A phenylalanine on one strand of the target, a DUF4304 domain-containing protein from Bacteroidota, offered a binder two kinds of grip: a ring to pack against and a backbone open to hydrogen bonds. A 75-residue minibinder was modelled against this residue and its surroundings.

Target sequence: MAEKHGFTRAFGGWFKESLECLAVLDLQKSNYGNYFELNIKIYVQGAFGNSYKKTKELVKKDIGNIFTRQPNEYSYLLNLDQKTEDIKRITGIDLFFRDYLTPRLDKLLTKVGIIELESKKHLYLLPAVKEQIYLLLGK

Starting binder: MPLLTKSQARFAAEYIKRAAGKAQTAADFTPEELEPFIEHLRRNFDDFGDDESDEPLTPDEQELARKYNAYVRRR

Predicted complex (target, then binder):
Amino acid sequence: MAEKHGFTRAFGGWFKESLECLAVLDLQKSNYGNYFELNIKIYVQGAFGNSYKKTKELVKKDIGNIFTRQPNEYSYLLNLDQKTEDIKRITGIDLFFRDYLTPRLDKLLTKVGIIELESKKHLYLLPAVKEQIYLLLGK
Amino acid sequence: MPLLTKSQARFAAEYIKRAAGKAQTAADFTPEELEPFIEHLRRNFDDFGDDESDEPLTPDEQELARKYNAYVRRR
């Protein structure tokens, strides 16, 4: 599913990249039940002097400069105890990518898009991360 | 607003370290900056504060908890 939306599978996760950022998707099994959480990690090239490439650590160990999960309204798609028909689950996942994840990542893969999302309160940034993004933008 | 537990302070400090390295510490936050950060952690992570470690908190973890909890109590 992720591959048809422009992701590359590697190291047990999915990668999407631009010149400015590297996005990683990671499915993490919950300790609370039979469901998964989708970890959405963004690495900003140049932040804190770092250069990021597709590695196992970015999927398994690191959390990115920006780390979020899917909105609650989409969590039912990742719940294996929920009695959702397979075709409805597959269709819902495709709509999740089309309607939420791809548009959001198109913004998150650029420094300007990240700042835009933060200004609208759609994204939290650590103060130091925000400063680094502005520094890299030359402002 | 709930107070931070030891485990939650540890989680928050680890998040800062992994996301920003040495560029961000608990001392660098104002209490007002901590509020949206802790809200972000509570909203996005069901496992926020599930750490079972018996290790004592580091000074940075302690300061994060102290600063946030003082802010919450003061409102």

The binder's first helix lay along the target's I63, N65 and that phenylalanine, F67. Its second helix covered the target's Y124 and L126, and the loop after it reached toward Y32 and R69. Every structure and binding effect here was a computational prediction, presumably a sensible guess but never a measurement.

All substitutions were in the binder. Each mutant was built from, and compared with, the parent sequence, meaning the best design up to that point.

## Mutant 1: F29L and F37W

F29, in the loop between the first two helices, rested on the target's P127, while F37 in helix 2 covered Y124 and L126. Changing them to leucine and tryptophan was predicted to be deleterious. L29 still reached P127, but W37 held only L126, and the binder's Y15 lost its contacts with the target's F67 and L126. The larger ring may have pushed the binder out of position, though the two changes were not separated.

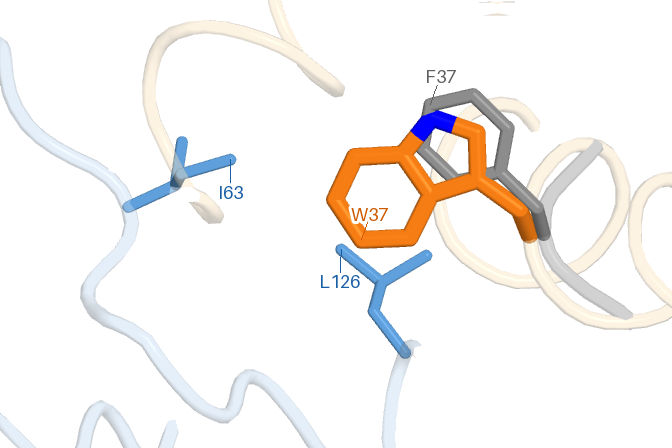
F37W near the target's I63 and L126, with the old binder overlaid on the new pose, the old side chain gray, the new one orange and target residues blue. Here and below, any dashes link polar atoms that lie close in one sampled model; the text goes by what most predictions agree on, which may be fewer bonds.

## Mutant 2: H40M and D47W

H40 in helix 2 hydrogen-bonded to the target's F67 backbone and leaned on Y124; D47, in the following loop, formed a salt bridge with R69. With methionine and tryptophan in their places, predicted binding was reduced. M40 kept Y124 and W47 found Y32, but both polar links vanished, along with the binder's Y15 bond to F67. Extra hydrophobic surface apparently could not repay those losses.

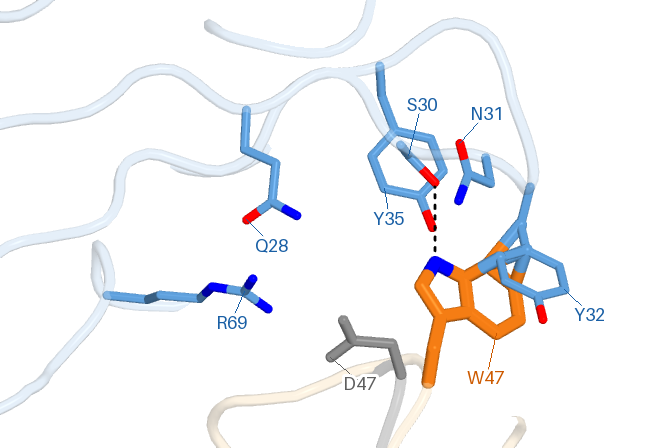
D47W among the target's Q28, Y32, Y35 and R69.

## Mutant 3: D50R

The binder's loop residue D50 hydrogen-bonded to the target's Y32. Arginine here was predicted to bind more tightly, and this mutant became the parent sequence. R50 packed against Y32, as did the binder's D47, while D51 gained a backbone hydrogen bond to it. Arginine's long chain and flat, charged tip suit an aromatic ring, which probably helped the loop settle around the tyrosine.

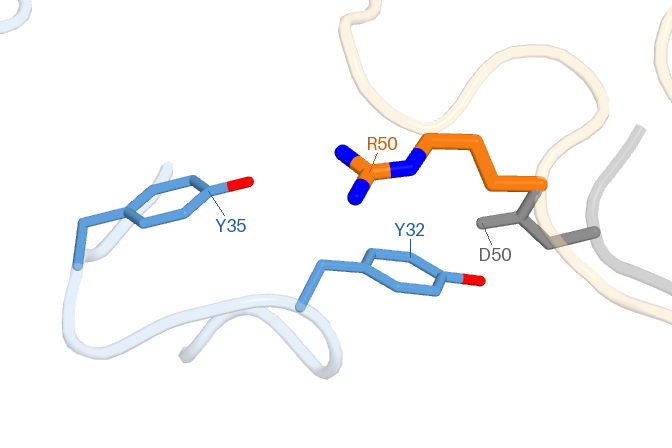
D50R beside the target's Y32 and Y35.

## Mutant 4: A19G and F45H

A19 in helix 1 sat against the target's N65 and bonded to it through its own backbone. The loop residue F45 lay across the target's F67 and R69. The predicted effect of glycine and histidine at these positions was negative. G19 only grazed its neighbours, and although H45 kept F67 and hydrogen-bonded to R69, the binder's A20, P36 and H40 each lost a contact. Glycine's poor fit to helices or histidine's greater polarity could have been responsible.

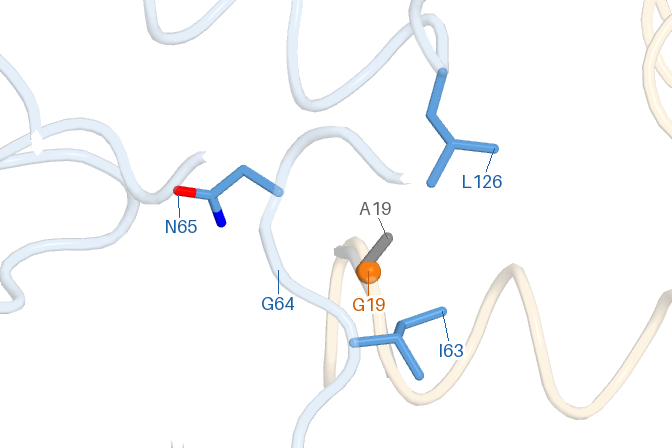
A19G with the target's I63, G64, N65 and L126.

## Mutant 5: F37K and R50E

Lysine replaced F37, which covered the target's Y124 and L126, and glutamate replaced R50, which lay on Y32. This mutant was predicted to bind far worse. No reliable pose emerged, so new contacts could not be read. Putting a charge on a hydrophobic patch and giving up the arginine packing were both plausible causes.

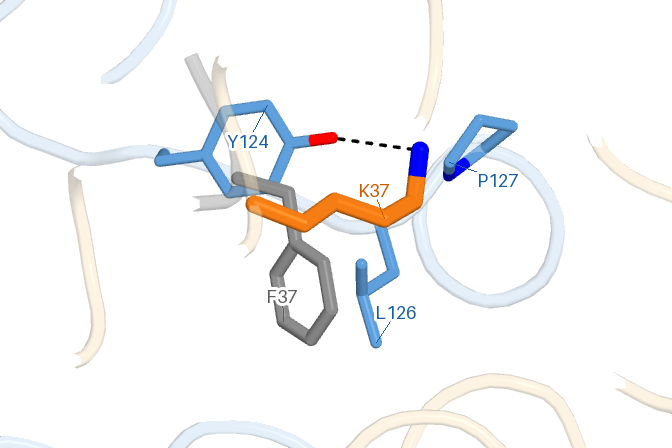
F37K with the target's Y124, L126 and P127.

## Mutant 6: R18K and D51E

R18 in helix 1 hydrogen-bonded to the target's K61 backbone and touched I63, while the backbone of loop residue D51 bonded to Y32. Two charge-preserving swaps, to lysine and glutamate, were predicted to be beneficial, and both passed into the parent sequence. K18 and E51 made the same contacts as their predecessors, leaving the gain unexplained.

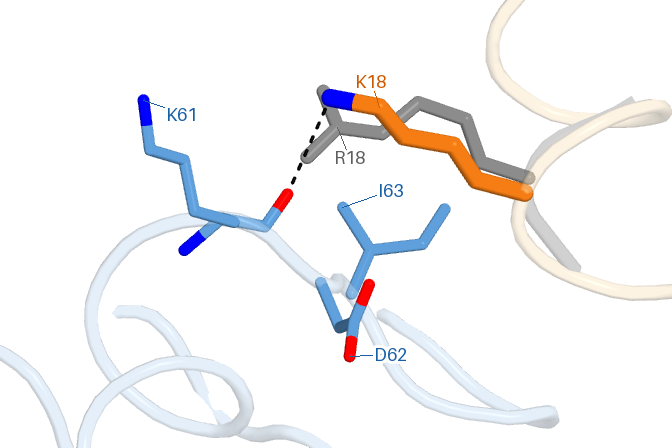
R18K next to the target's K61, D62 and I63.

## Mutant 7: Q24L and F45D

Q24, in the loop after helix 1, touched the target's P127 and A128 and hydrogen-bonded to the A128 backbone. It became leucine, while F45, resting on F67 and R69, became aspartate. The mutant was predicted to bind more weakly. L24 moved over to the target's F48, and D45 formed a salt bridge with R69 but left F67. Contacts shifted elsewhere too, with the binder's Y15 losing its bond to F67. The new charge pair seemed too little to replace the lost packing and hydrogen bonds.

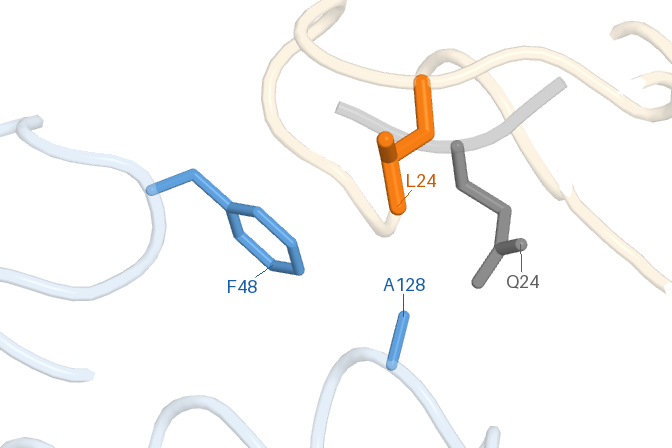
Q24L near the target's F48 and A128, with the old binder overlaid on the new pose.

## Mutant 8: A19Y and F45L

Tyrosine took the place of A19, close against the target's N65, and leucine that of F45, on F67 and R69. Predicted binding was sharply reduced, and the binder had no dependable placement. One likely explanation was that a tyrosine could not fit where helix 1 ran so near the target's strand, although the leucine may have added to the damage.

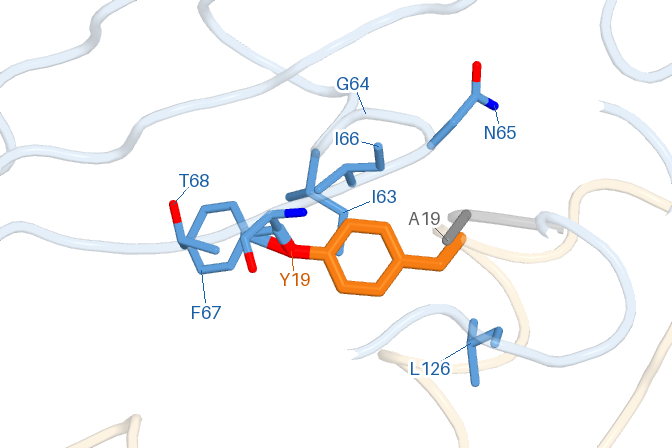
A19Y with the target's I63 to T68 stretch and L126.

## Mutant 9: Q24D and P36T

Q24, which held the target's A128 backbone and touched P127, was changed to aspartate, and P36, lying on Y124 from helix 2, to threonine. The pair was predicted to be deleterious. D24 retained A128 but not P127, T36 stayed on Y124, and the binder's H40 lost its bond to the F67 backbone. A small shift of helix 2 might have been the cause.

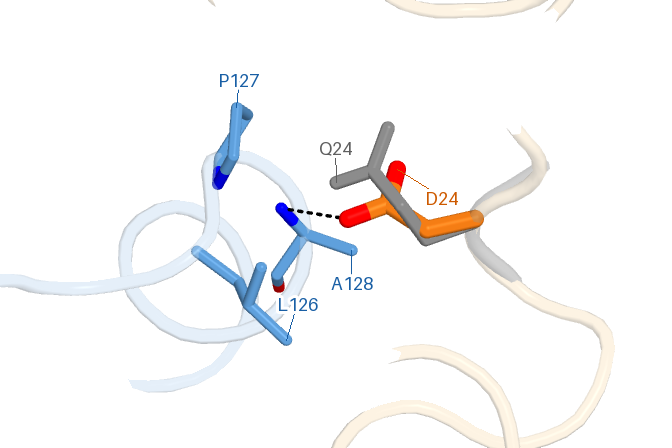
Q24D beside the target's L126, P127 and A128.

## Mutant 10: F37L and D46L

The binder's F37 spanned the target's Y124 and L126. Its loop residue D46 by now hydrogen-bonded to Y35, close to the like charge of the target's E37. Making both leucine had a negative predicted effect. L37 reached only Y124, and L46 packed on the target's Y35 and E37 without a hydrogen bond. The binder's K18, A20 and R50 also lost contacts, and its D47 now sat near the target's E37, so the repulsion may simply have moved.

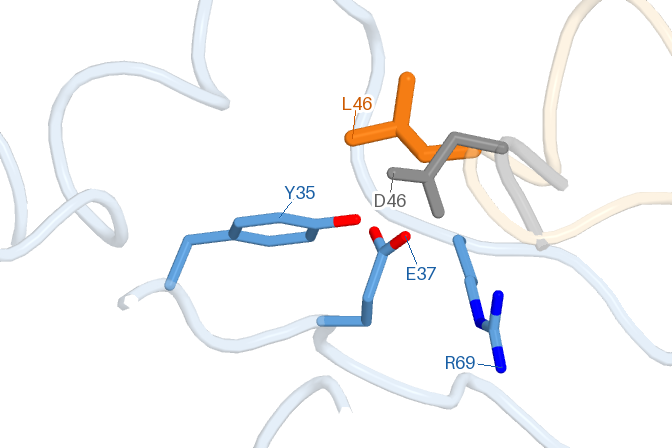
D46L with the target's Y35, E37 and R69.

## Mutant 11: F29L and D46H

F29, on the target's P127, became leucine, and D46, bonded to Y35 beside the target's acidic E37, became histidine. Predicted binding was improved, giving a new parent sequence. H46 packed against the target's E37 and hydrogen-bonded to both it and N72. L29 kept P127, where the binder's E33 joined it, and I16 gained contact with L126. Replacing a repulsion with hydrogen bonds was an appealing explanation, but the leucine could have shared the credit.

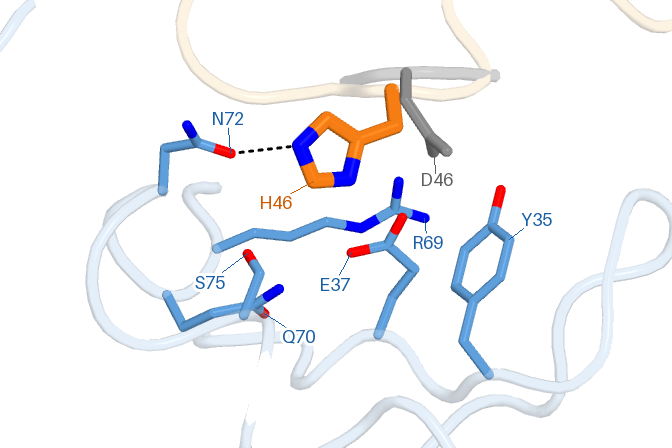
D46H among the target's Y35, E37, R69 and N72.

## Mutant 12: Y15V and F45K

Y15 in helix 1 packed against the target's I63, F67 and L126 and hydrogen-bonded to the F67 backbone; F45 covered F67 and R69. Valine and lysine in these positions were predicted to be strongly deleterious. V15 merely brushed I63, and K45 brought a positive charge close to R69. Stripping both rings away from F67 probably emptied the core of the interface.

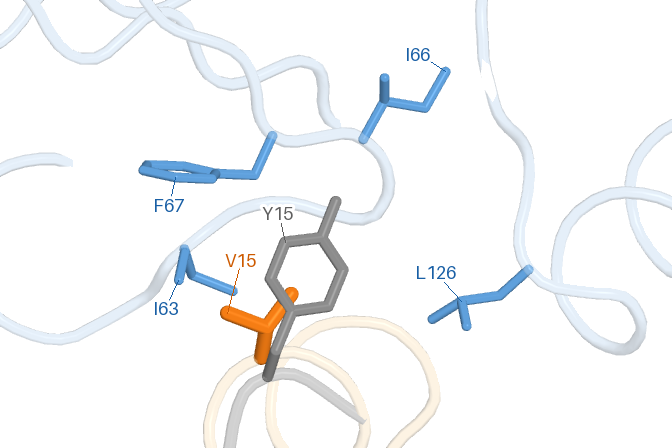
Y15V with the target's I63, I66, F67 and L126.

## Mutant 13: I16L

I16 in helix 1 touched the target's L126. Exchanging it for leucine left predicted binding essentially unchanged, and the parent sequence was kept. L16 made the same contact, and the binder's Q24 picked up P127. Either branched hydrophobic side chain seemed adequate here.

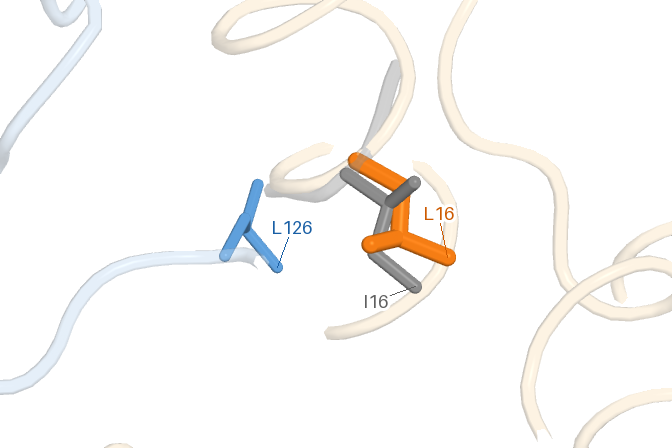
I16L against the target's L126.

## Mutant 14: F45L

F45, lying across the target's F67 and R69, was changed to leucine on its own. The mutant was predicted to bind worse. L45 touched the same residues, so a flat aromatic face probably suited the ring and the arginine better than a branched chain did. The loss was milder than in mutant 8, suggesting that A19Y had contributed to that collapse, though the parent sequences differed.

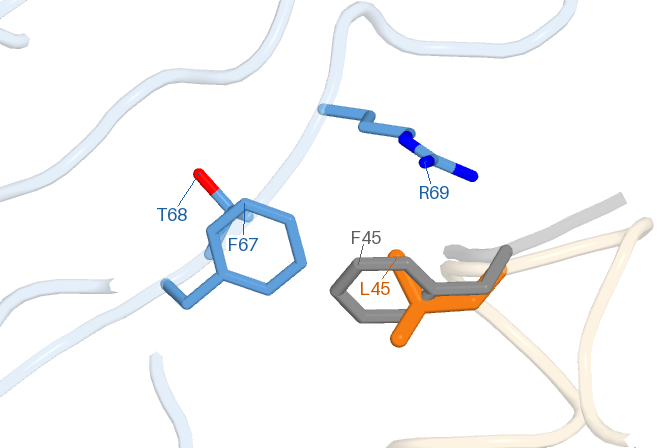
F45L beside the target's F67, T68 and R69.

## Mutant 15: L29M and F37L

L29, on the target's P127, became methionine, and F37, on Y124 and L126, became leucine. Together they were predicted to be neutral, and neither was carried forward. L37 and the binder's I16 both let go of L126, but M29 reached it while keeping P127, and H40 gained the target's T68. The longer methionine may have covered what the smaller leucine exposed.

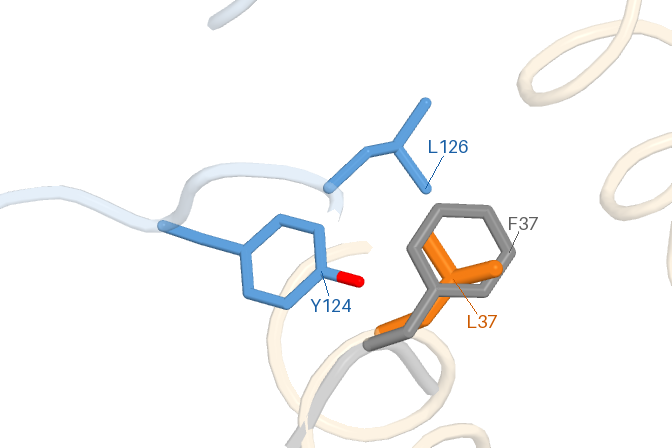
F37L with the target's Y124 and L126.

## Mutant 16: E51D

The binder's E51, whose backbone bonded to the target's Y32, was returned to aspartate. This was predicted to bind more weakly. The backbone bond survived, so the contacts offered no explanation, but the result suggested that D51E had contributed to the gain in mutant 6.

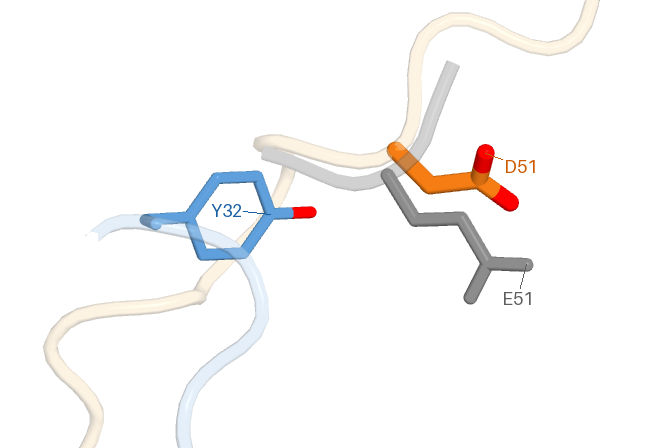
E51D near the target's Y32.

## The best design

Mutant 11 was the best overall, carrying R18K, F29L, D46H, D50R and D51E. It was predicted to bind far better than the starting design, with a confidently modelled interface.

Final binder: MPLLTKSQARFAAEYIKKAAGKAQTAADLTPEELEPFIEHLRRNFHDFGREESDEPLTPDEQELARKYNAYVRRR

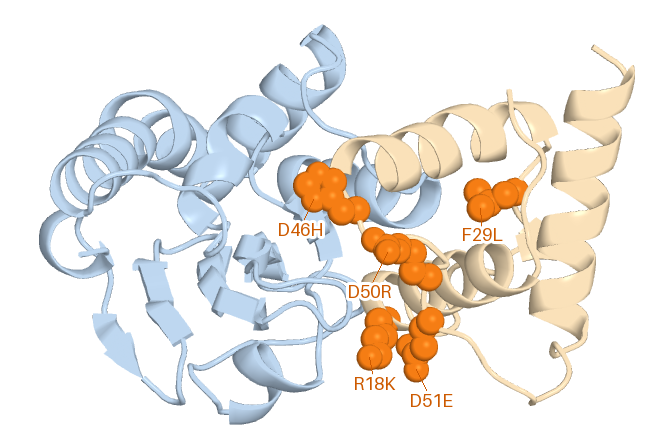
The whole final complex, with the target pale blue, the binder pale orange and the side chains that differ from the start as orange spheres.

## What this target wants

The predictions favored aromatic side chains around the target's F67: tyrosine at binder position 15 and phenylalanine at 45, with H40 joining Y15 in bonding to the F67 backbone. Every mutant that lost either bond was predicted to bind worse. Alanine at 19 suited the close approach to N65, and Q24 held the A128 backbone.

The target's Y124, L126 and P127 called for moderately sized hydrophobic residues at binder positions 16, 29 and 37, with some freedom in how they shared the surface. In the binder's later loop, the predictions favored histidine at 46 facing the target's E37 and N72, aspartate at 47 paired with R69, arginine at 50 against Y32, and glutamate at 51.

They argued against replacing the rings at binder positions 15 and 45. Although these changes were tested only in pairs, they also discouraged glycine or a bulky residue at 19, tryptophan or a charge at 37, an acid facing the target's E37, and trading polar links for hydrophobic bulk.